Side-chain replacements in a minibinder against an Actinomycetota response regulator

The target was a response regulator transcription factor from Actinomycetota.

Target sequence, possibly a single domain of the protein: MERAIRVLLVEDNDVYRLSLEFLLDRYDGLEVVGSVAMGSAAATACSELEADVVVIDYRLPDMDGSEVAAELRERCLEASVVFLSASAGRDETAAARAAGVALVRKDEGVEVLVGAVRAAMEG

Starting binder sequence: SNEIMTPEQEAVVAELEDILEIAENNEYDEKIVEAQKDRYVKVLEYIKKKRVPISKKMEELLQRLIDFVLKQQ

Predicted complex (target, then binder):
Amino acid sequence: MERAIRVLLVEDNDVYRLSLEFLLDRYDGLEVVGSVAMGSAAATACSELEADVVVIDYRLPDMDGSEVAAELRERCLEASVVFLSASAGRDETAAARAAGVALVRKDEGVEVLVGAVRAAMEG
Amino acid sequence: SNEIMTPEQEAVVAELEDILEIAENNEYDEKIVEAQKDRYVKVLEYIKKKRVPISKKMEELLQRLIDFVLKQQ
């Protein structure tokens, strides 16, 4: 029996973060196991919650997504990463490519994000 | 569609609709908009604490609030 993909959200906008928790949790095979508002909290939460995929807003108040991903590579080795970005600017796109991480625009809708989360588990 | 909701779900929908109405009609007033975002967060925390099942109508309203917030960025 396959357990659900355990998703951790890292997003500082409370409205968006909490809304995503409820929307993502409606998809079969996904479970949002937690969310944090600060990049500095992500690795501890990932490890404690045993997240499979960490969805990271590239622009956080304390860190950028690359810094969070680097910390996860050291402190939450089993987790895959997906970046969220409002604009998918050059910096975010280059960082995602360099890390081999999917980048999803916030305005592409929840279904695109779900697809990226599922794809992250396949590879 | 004519979804049947519990009284608790109906109360959440009414609150979300009121939040959206005020926010959308006052989109250029940062103080009013921030107050509605605070109300929204409290509604979401209530849903989580009470484990209120998400209805189709509630999902539609959550998506509209996401769209509203993203438009302001």

All structures and binding outcomes described here were predicted by computation, and none was measured in an experiment.

The first variant, E59D in helix 3 of the binder, was predicted to bind about as well as the starting design. Glu59 had packed against target Leu23 and Arg26 and formed a salt bridge with the arginine. The shorter aspartate kept only the salt bridge, and the backbone hydrogen bond from binder Ile54 to target Arg26 also disappeared, at no evident cost. The starting design remained the parent, the best design so far, from which the next variant was made.

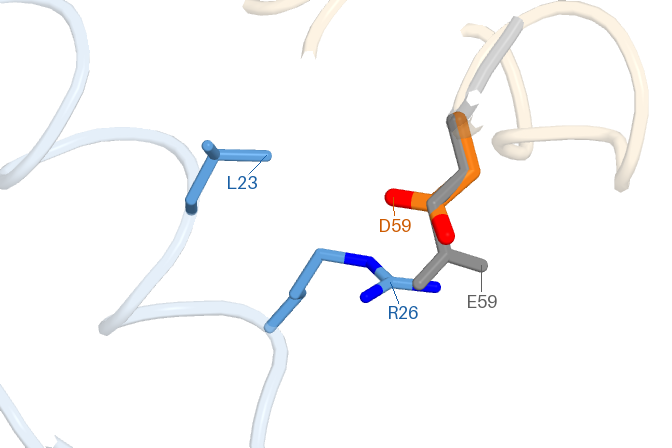
E59D beside target Leu23 and Arg26, with the old binder laid onto the new pose, the old side chain gray, the new one orange and target residues blue. In every panel, a dashed line is a polar contact in that particular model; the text counts only contacts that most of the models share.

L44E+L65F was predicted to weaken binding. In the parent, Leu44 of helix 2 lay against target Leu18 and Phe22, while Leu65 of helix 3 only grazed target Val15. The variant could not be placed reliably on the target. A carboxylate facing hydrophobic residues was a plausible cause, but its effect could not be separated from that of the bulkier phenylalanine.

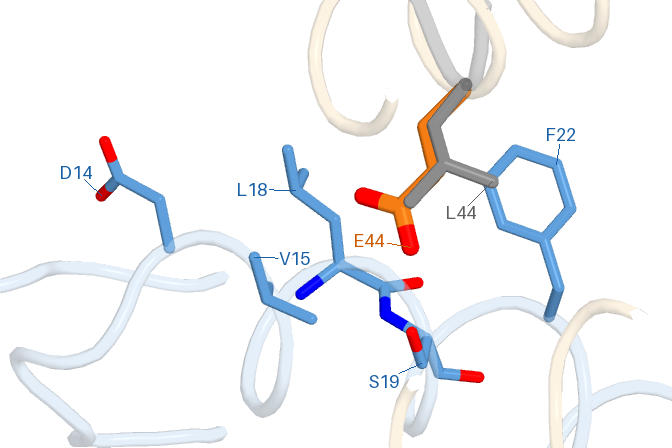
L44E near target Val15, Leu18 and Phe22, with the variant laid onto the parent's pose.

With E59I, predicted binding was essentially unchanged. Isoleucine still packed against target Arg26 but gave up the salt bridge and the contact with target Leu23, and binder Ile54 lost both its packing and its hydrogen bond to that arginine. The charge at position 59 therefore seemed dispensable in this parent, which was retained.

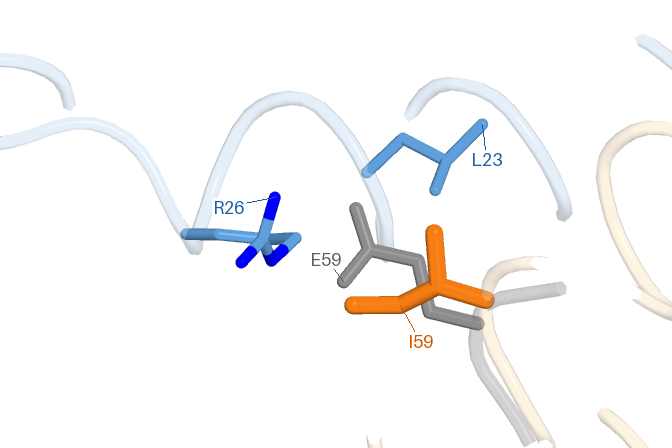
E59I with target Leu23 and Arg26.

I66V+Q73Y was predicted to bind much as the parent did and was not kept. In helix 3, Ile66 had touched target Tyr16 and Ser19, whereas valine reached only Tyr16. The binder's terminal Gln73 had brushed target Asn13, and tyrosine found no lasting partner. Binder Lys37 and Val41 also lost their respective contacts with target Val15 and Leu18.

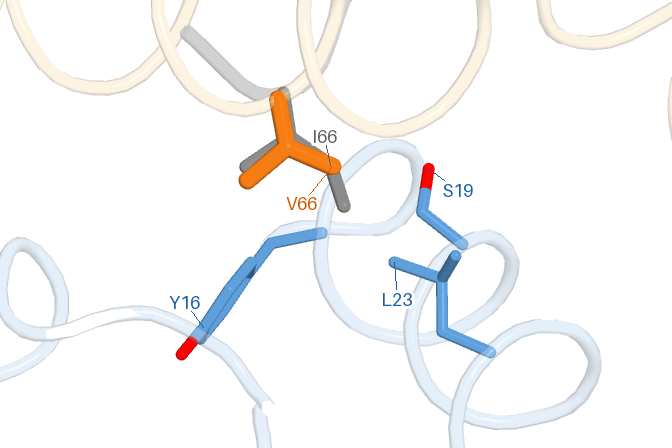
I66V with target Tyr16, Ser19 and Leu23.

The helix 3 replacement Q63S made little difference to predicted binding. Glutamine had made only marginal contact with target Leu23 and Val110, and serine stayed marginally in touch with Leu23 alone. Neither polar side chain appeared to make much use of these hydrophobic neighbours, and the parent stood.

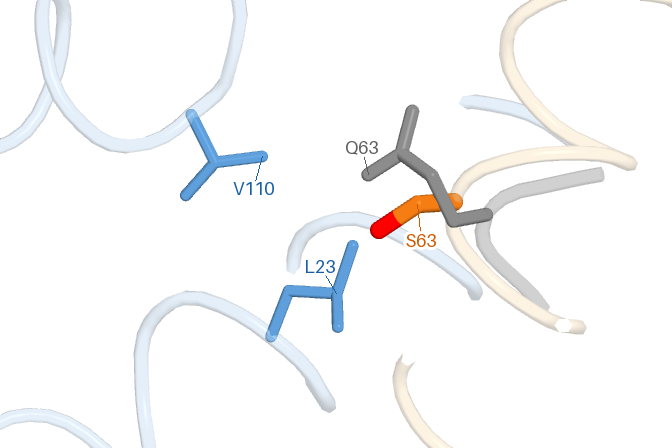
Q63S with target Leu23 and Val110.

At the same position, Q63L was predicted to strengthen binding. Leucine packed against target Leu23, which glutamine and serine had scarcely reached. The likely explanation was that a nonpolar side chain of this length could cover the target leucine without taking a polar group out of water. This variant became the parent.

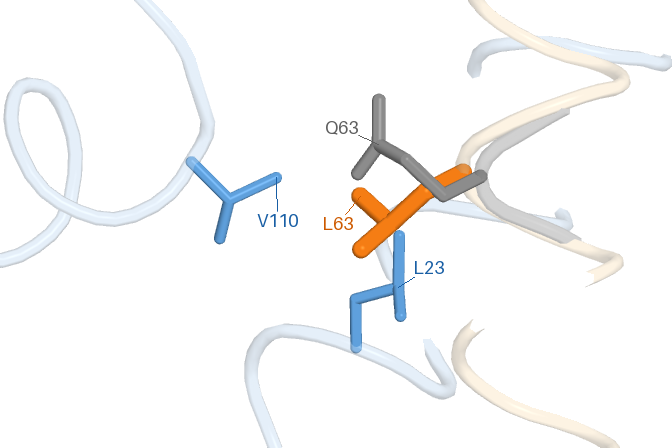
Q63L with target Leu23 and Val110.

The K37I variant, altered in helix 2, was predicted to bind worse. Lys37 had rested on target Val15, which isoleucine hardly touched, and binder Val41 lost its contact with target Leu18. Although charged at its tip, lysine has a long hydrocarbon stem, and its reach probably mattered more here than the greater hydrophobicity of a shorter, branched residue.

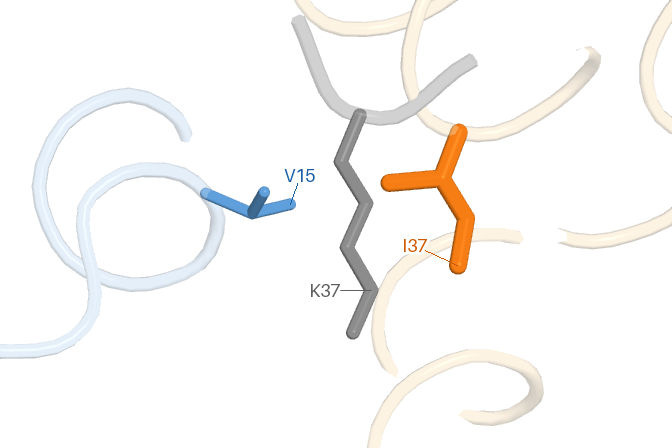
K37I with target Val15.

I66V, this time on its own, was predicted to bind better than the parent and was carried forward. As before, valine kept the contact with target Tyr16 and dropped that with Ser19, while binder Glu59 ceased to pack on target Leu23. These losses did not explain the improvement. The earlier variant containing Val66 had also carried Tyr73 and lacked Leu63, so either difference might have accounted for its neutral result.

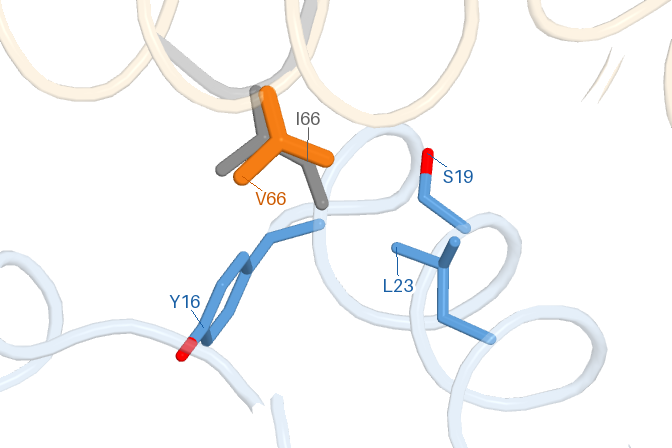
I66V as a single replacement, with target Tyr16, Ser19 and Leu23.

L70F in helix 3 was predicted to weaken binding greatly. Leu70 had packed against target Tyr16 and Lys106. Phenylalanine kept Lys106 and reached target Ala86 and Asp107, but left Tyr16. The ring may have been unable to fit where leucine sat, and its new contacts evidently did not compensate.

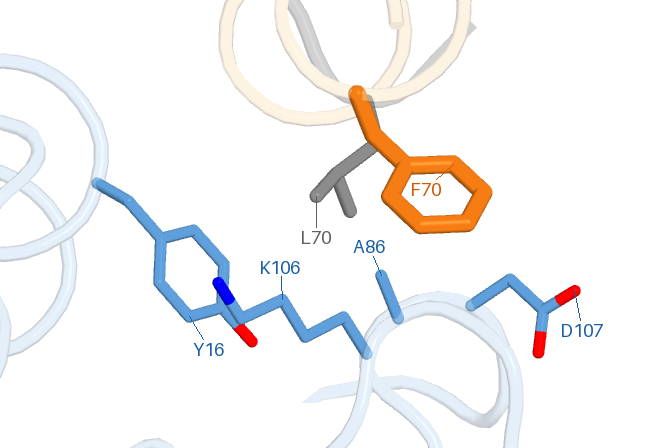
L70F with target Tyr16, Ala86, Lys106 and Asp107.

Binding was predicted to be stronger with K56N, near the start of helix 3. Lys56 had made only glancing contact with target Arg26, whereas asparagine formed a hydrogen bond to it, and binder Leu62 gained packing against target Phe22. Exchanging a positive charge beside the arginine for a neutral hydrogen-bond acceptor probably suited this site. The replacement joined Q63L and I66V in the parent.

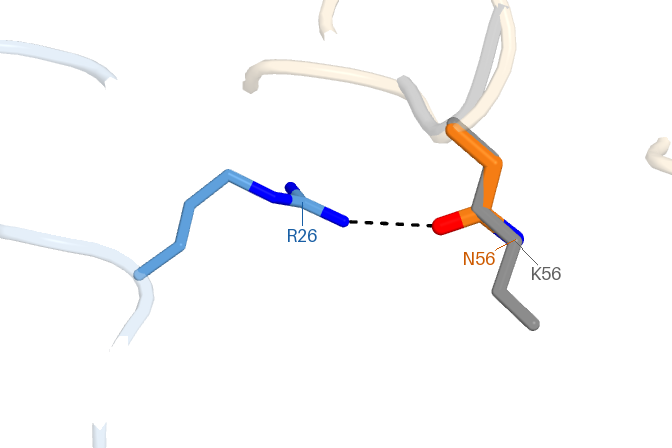
K56N with target Arg26.

When E59D was made again in this parent, it was predicted to bind far worse. Aspartate preserved both the packing and the salt bridge with target Arg26, and the only contact lost was between binder Leu62 and target Phe22. The contacts did not readily explain so large a penalty. A replacement tolerated in the starting design had become costly, perhaps because the altered helix 3 left less freedom to accommodate a shorter side chain.

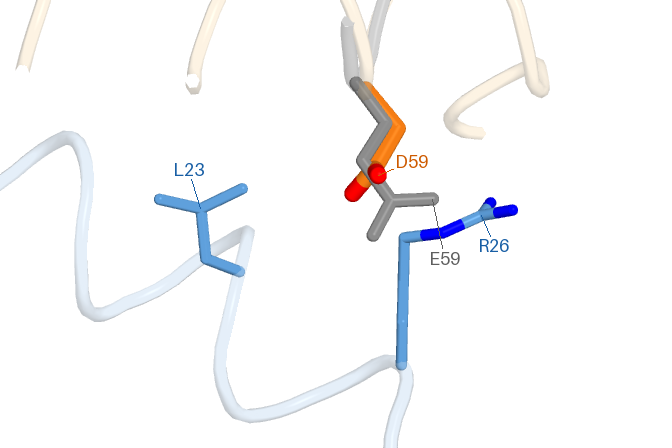
E59D in the later parent, with target Leu23 and Arg26.

I54D+S55Y, in the loop before helix 3, was predicted to weaken binding severely. Ile54 had packed on target Phe22 and Arg26 and made a backbone hydrogen bond to the latter. Aspartate stayed against Arg26 and formed a salt bridge, but lost Phe22 and the hydrogen bond. Ser55 had lightly touched the same arginine, while tyrosine made no consistent contact. Binder Asn56 also lost its hydrogen bond, and binder Val41 and Leu62 parted from target Asp14 and Leu23, respectively. Either replacement, or both, might have disturbed the seating of the loop.

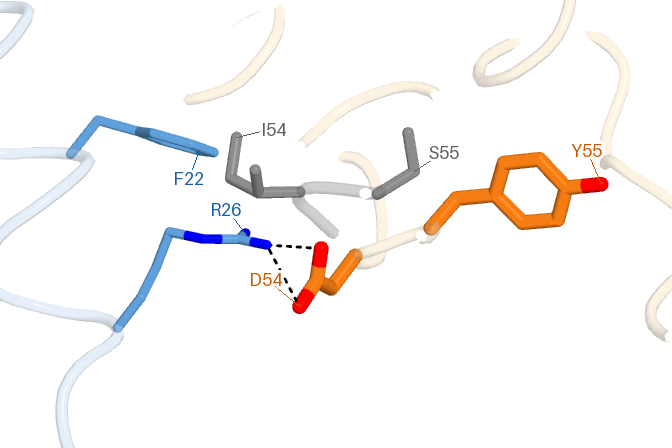
I54D+S55Y with target Phe22 and Arg26.

The helix 2 variant Y40A+E45L was predicted to bind far better and became the parent. Tyr40 had packed on target Val15 and hydrogen-bonded to target Ser19, whereas alanine only skimmed Val15. Glu45 had lacked a steady partner, but leucine packed against target Leu18. Binder Leu44 and Leu65 also gained packing on target Val15. Removing the large ring may have let these leucines settle closer while Leu45 extended the hydrophobic surface, although neither replacement was tested alone.

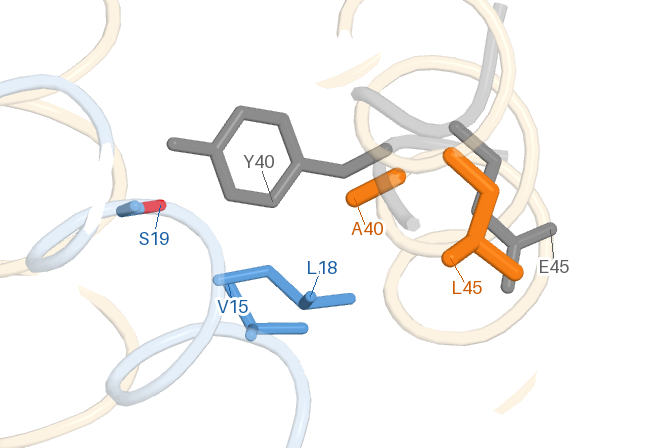
Y40A+E45L with target Val15, Leu18 and Ser19.

Much weaker binding was predicted for L44W. Leu44 had lain among target Val15, Leu18 and Phe22. Tryptophan kept those contacts, added packing on target Ser19, and hydrogen-bonded to that serine and to the backbone of Leu18. Around it, however, binder Leu45 lost target Leu18, binder Leu62 lost target Phe22, and binder Val41 shifted from target Asp14 to Leu18. The bulky indole seemed to make its contacts at the expense of its neighbours.

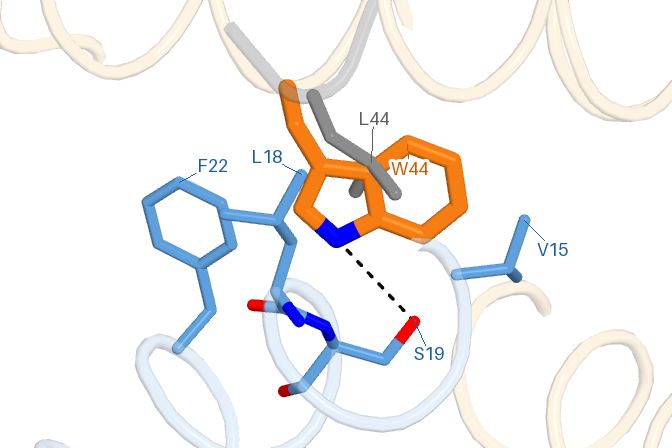
L44W with target Val15, Leu18, Ser19 and Phe22.

V41K in helix 2 left predicted binding about the same and was not adopted. Lysine retained valine's packing on target Asp14 and added a salt bridge to it. Binder Ala40 and Val69 gained contacts with target Val15 and Tyr16, respectively, while binder Lys37 lost target Val15. The new ion pair may have done little more than repay the cost of desolvating and ordering its charged groups.

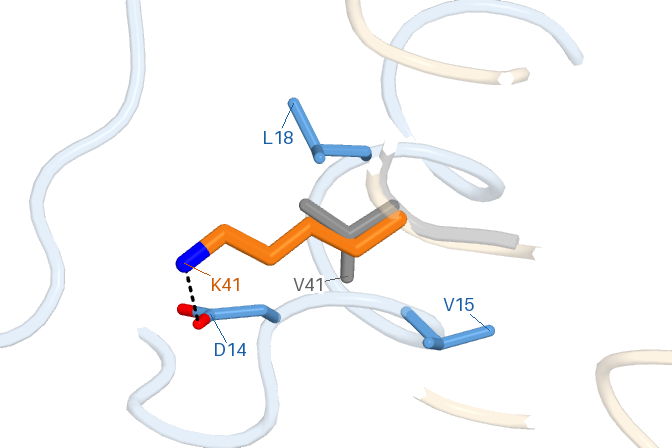
V41K with target Asp14, Val15 and Leu18.

K37M+V41F was predicted to bind on a par with the parent, which was again retained. Methionine rested on target Val15 as lysine had, consistent with a preference for a long, flexible side chain there. Phenylalanine kept valine's contact with target Asp14 and added Leu18, while binder Ala40 and Leu62 gained target Val15 and Ser19, respectively. The extra packing brought no clear advantage.

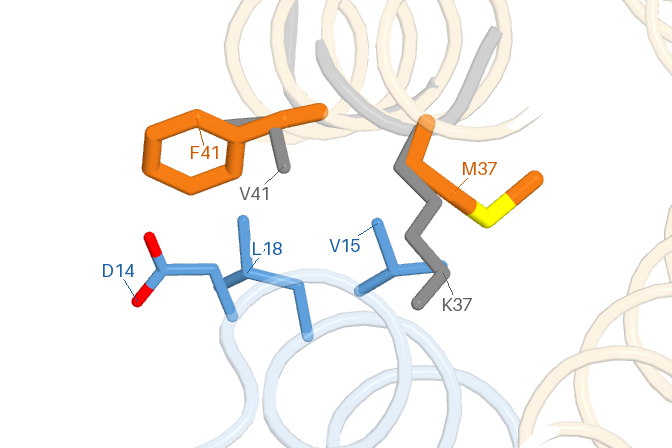
K37M+V41F with target Asp14, Val15 and Leu18.

L65P was predicted to weaken binding sharply. Leu65 had packed against target Val15, but proline made only faint contact with that residue and target Ser19, and binder Lys37 also lost its hold on the valine. Proline lacks the amide hydrogen needed for helical hydrogen bonding, so distortion of helix 3 probably added to the loss of packing.

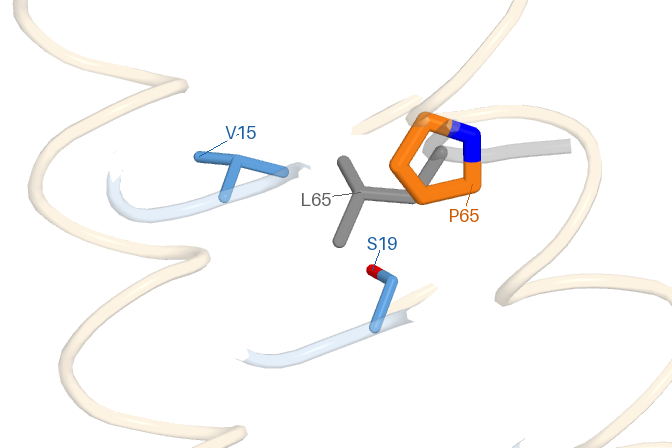
L65P with target Val15 and Ser19.

The best design overall carried Y40A+E45L+K56N+Q63L+I66V. It was predicted to bind far better than the starting design, and its interface was modelled with confidence.

Final binder sequence: SNEIMTPEQEAVVAELEDILEIAENNEYDEKIVEAQKDRAVKVLLYIKKKRVPISNKMEELLLRLVDFVLKQQ

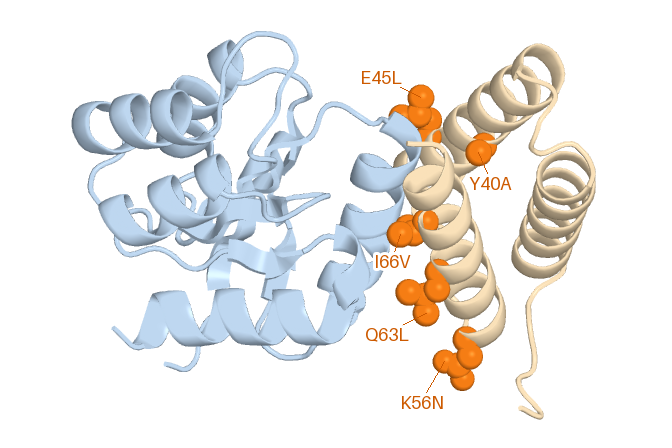
The whole final complex, with the target pale blue, the binder pale orange and the side chains that differ from the start as orange spheres.

Taken together, the predictions favored a binder that covered the target's hydrophobic helical face with medium-sized aliphatic side chains. From helix 2, Leu44 met target Val15, Leu18 and Phe22, with binder Leu45 also covering Leu18 and binder Ile47 covering Phe22. From helix 3, Leu62 lay on target Phe22 and Leu23, Leu63 on target Leu23, Leu65 and Val69 on target Val15, and Val66 and Leu70 on target Tyr16. Alanine at binder position 40 was favored in combination with leucine at 45. Position 37 appeared to need a long side chain, whereas position 41 tolerated varied chemistry.

Polar contacts in the favored design centred on target Arg26, which was held by the binder's Ile54 backbone, a neutral Asn56 and Glu59, while the Ile54 side chain packed on target Phe22. Binder Lys48 added a salt bridge to target Glu21, though it was never varied. The predictions disfavored large aromatic residues at binder positions 44 and 70, isoleucine at 37, proline at 65 and, once helix 3 had been altered, aspartate at 59. Acidic residues at 44 and 54 also fared poorly, although each was seen only alongside a second replacement. Added hydrogen bonds or salt bridges did not improve predicted binding when the surrounding hydrophobic packing was lost.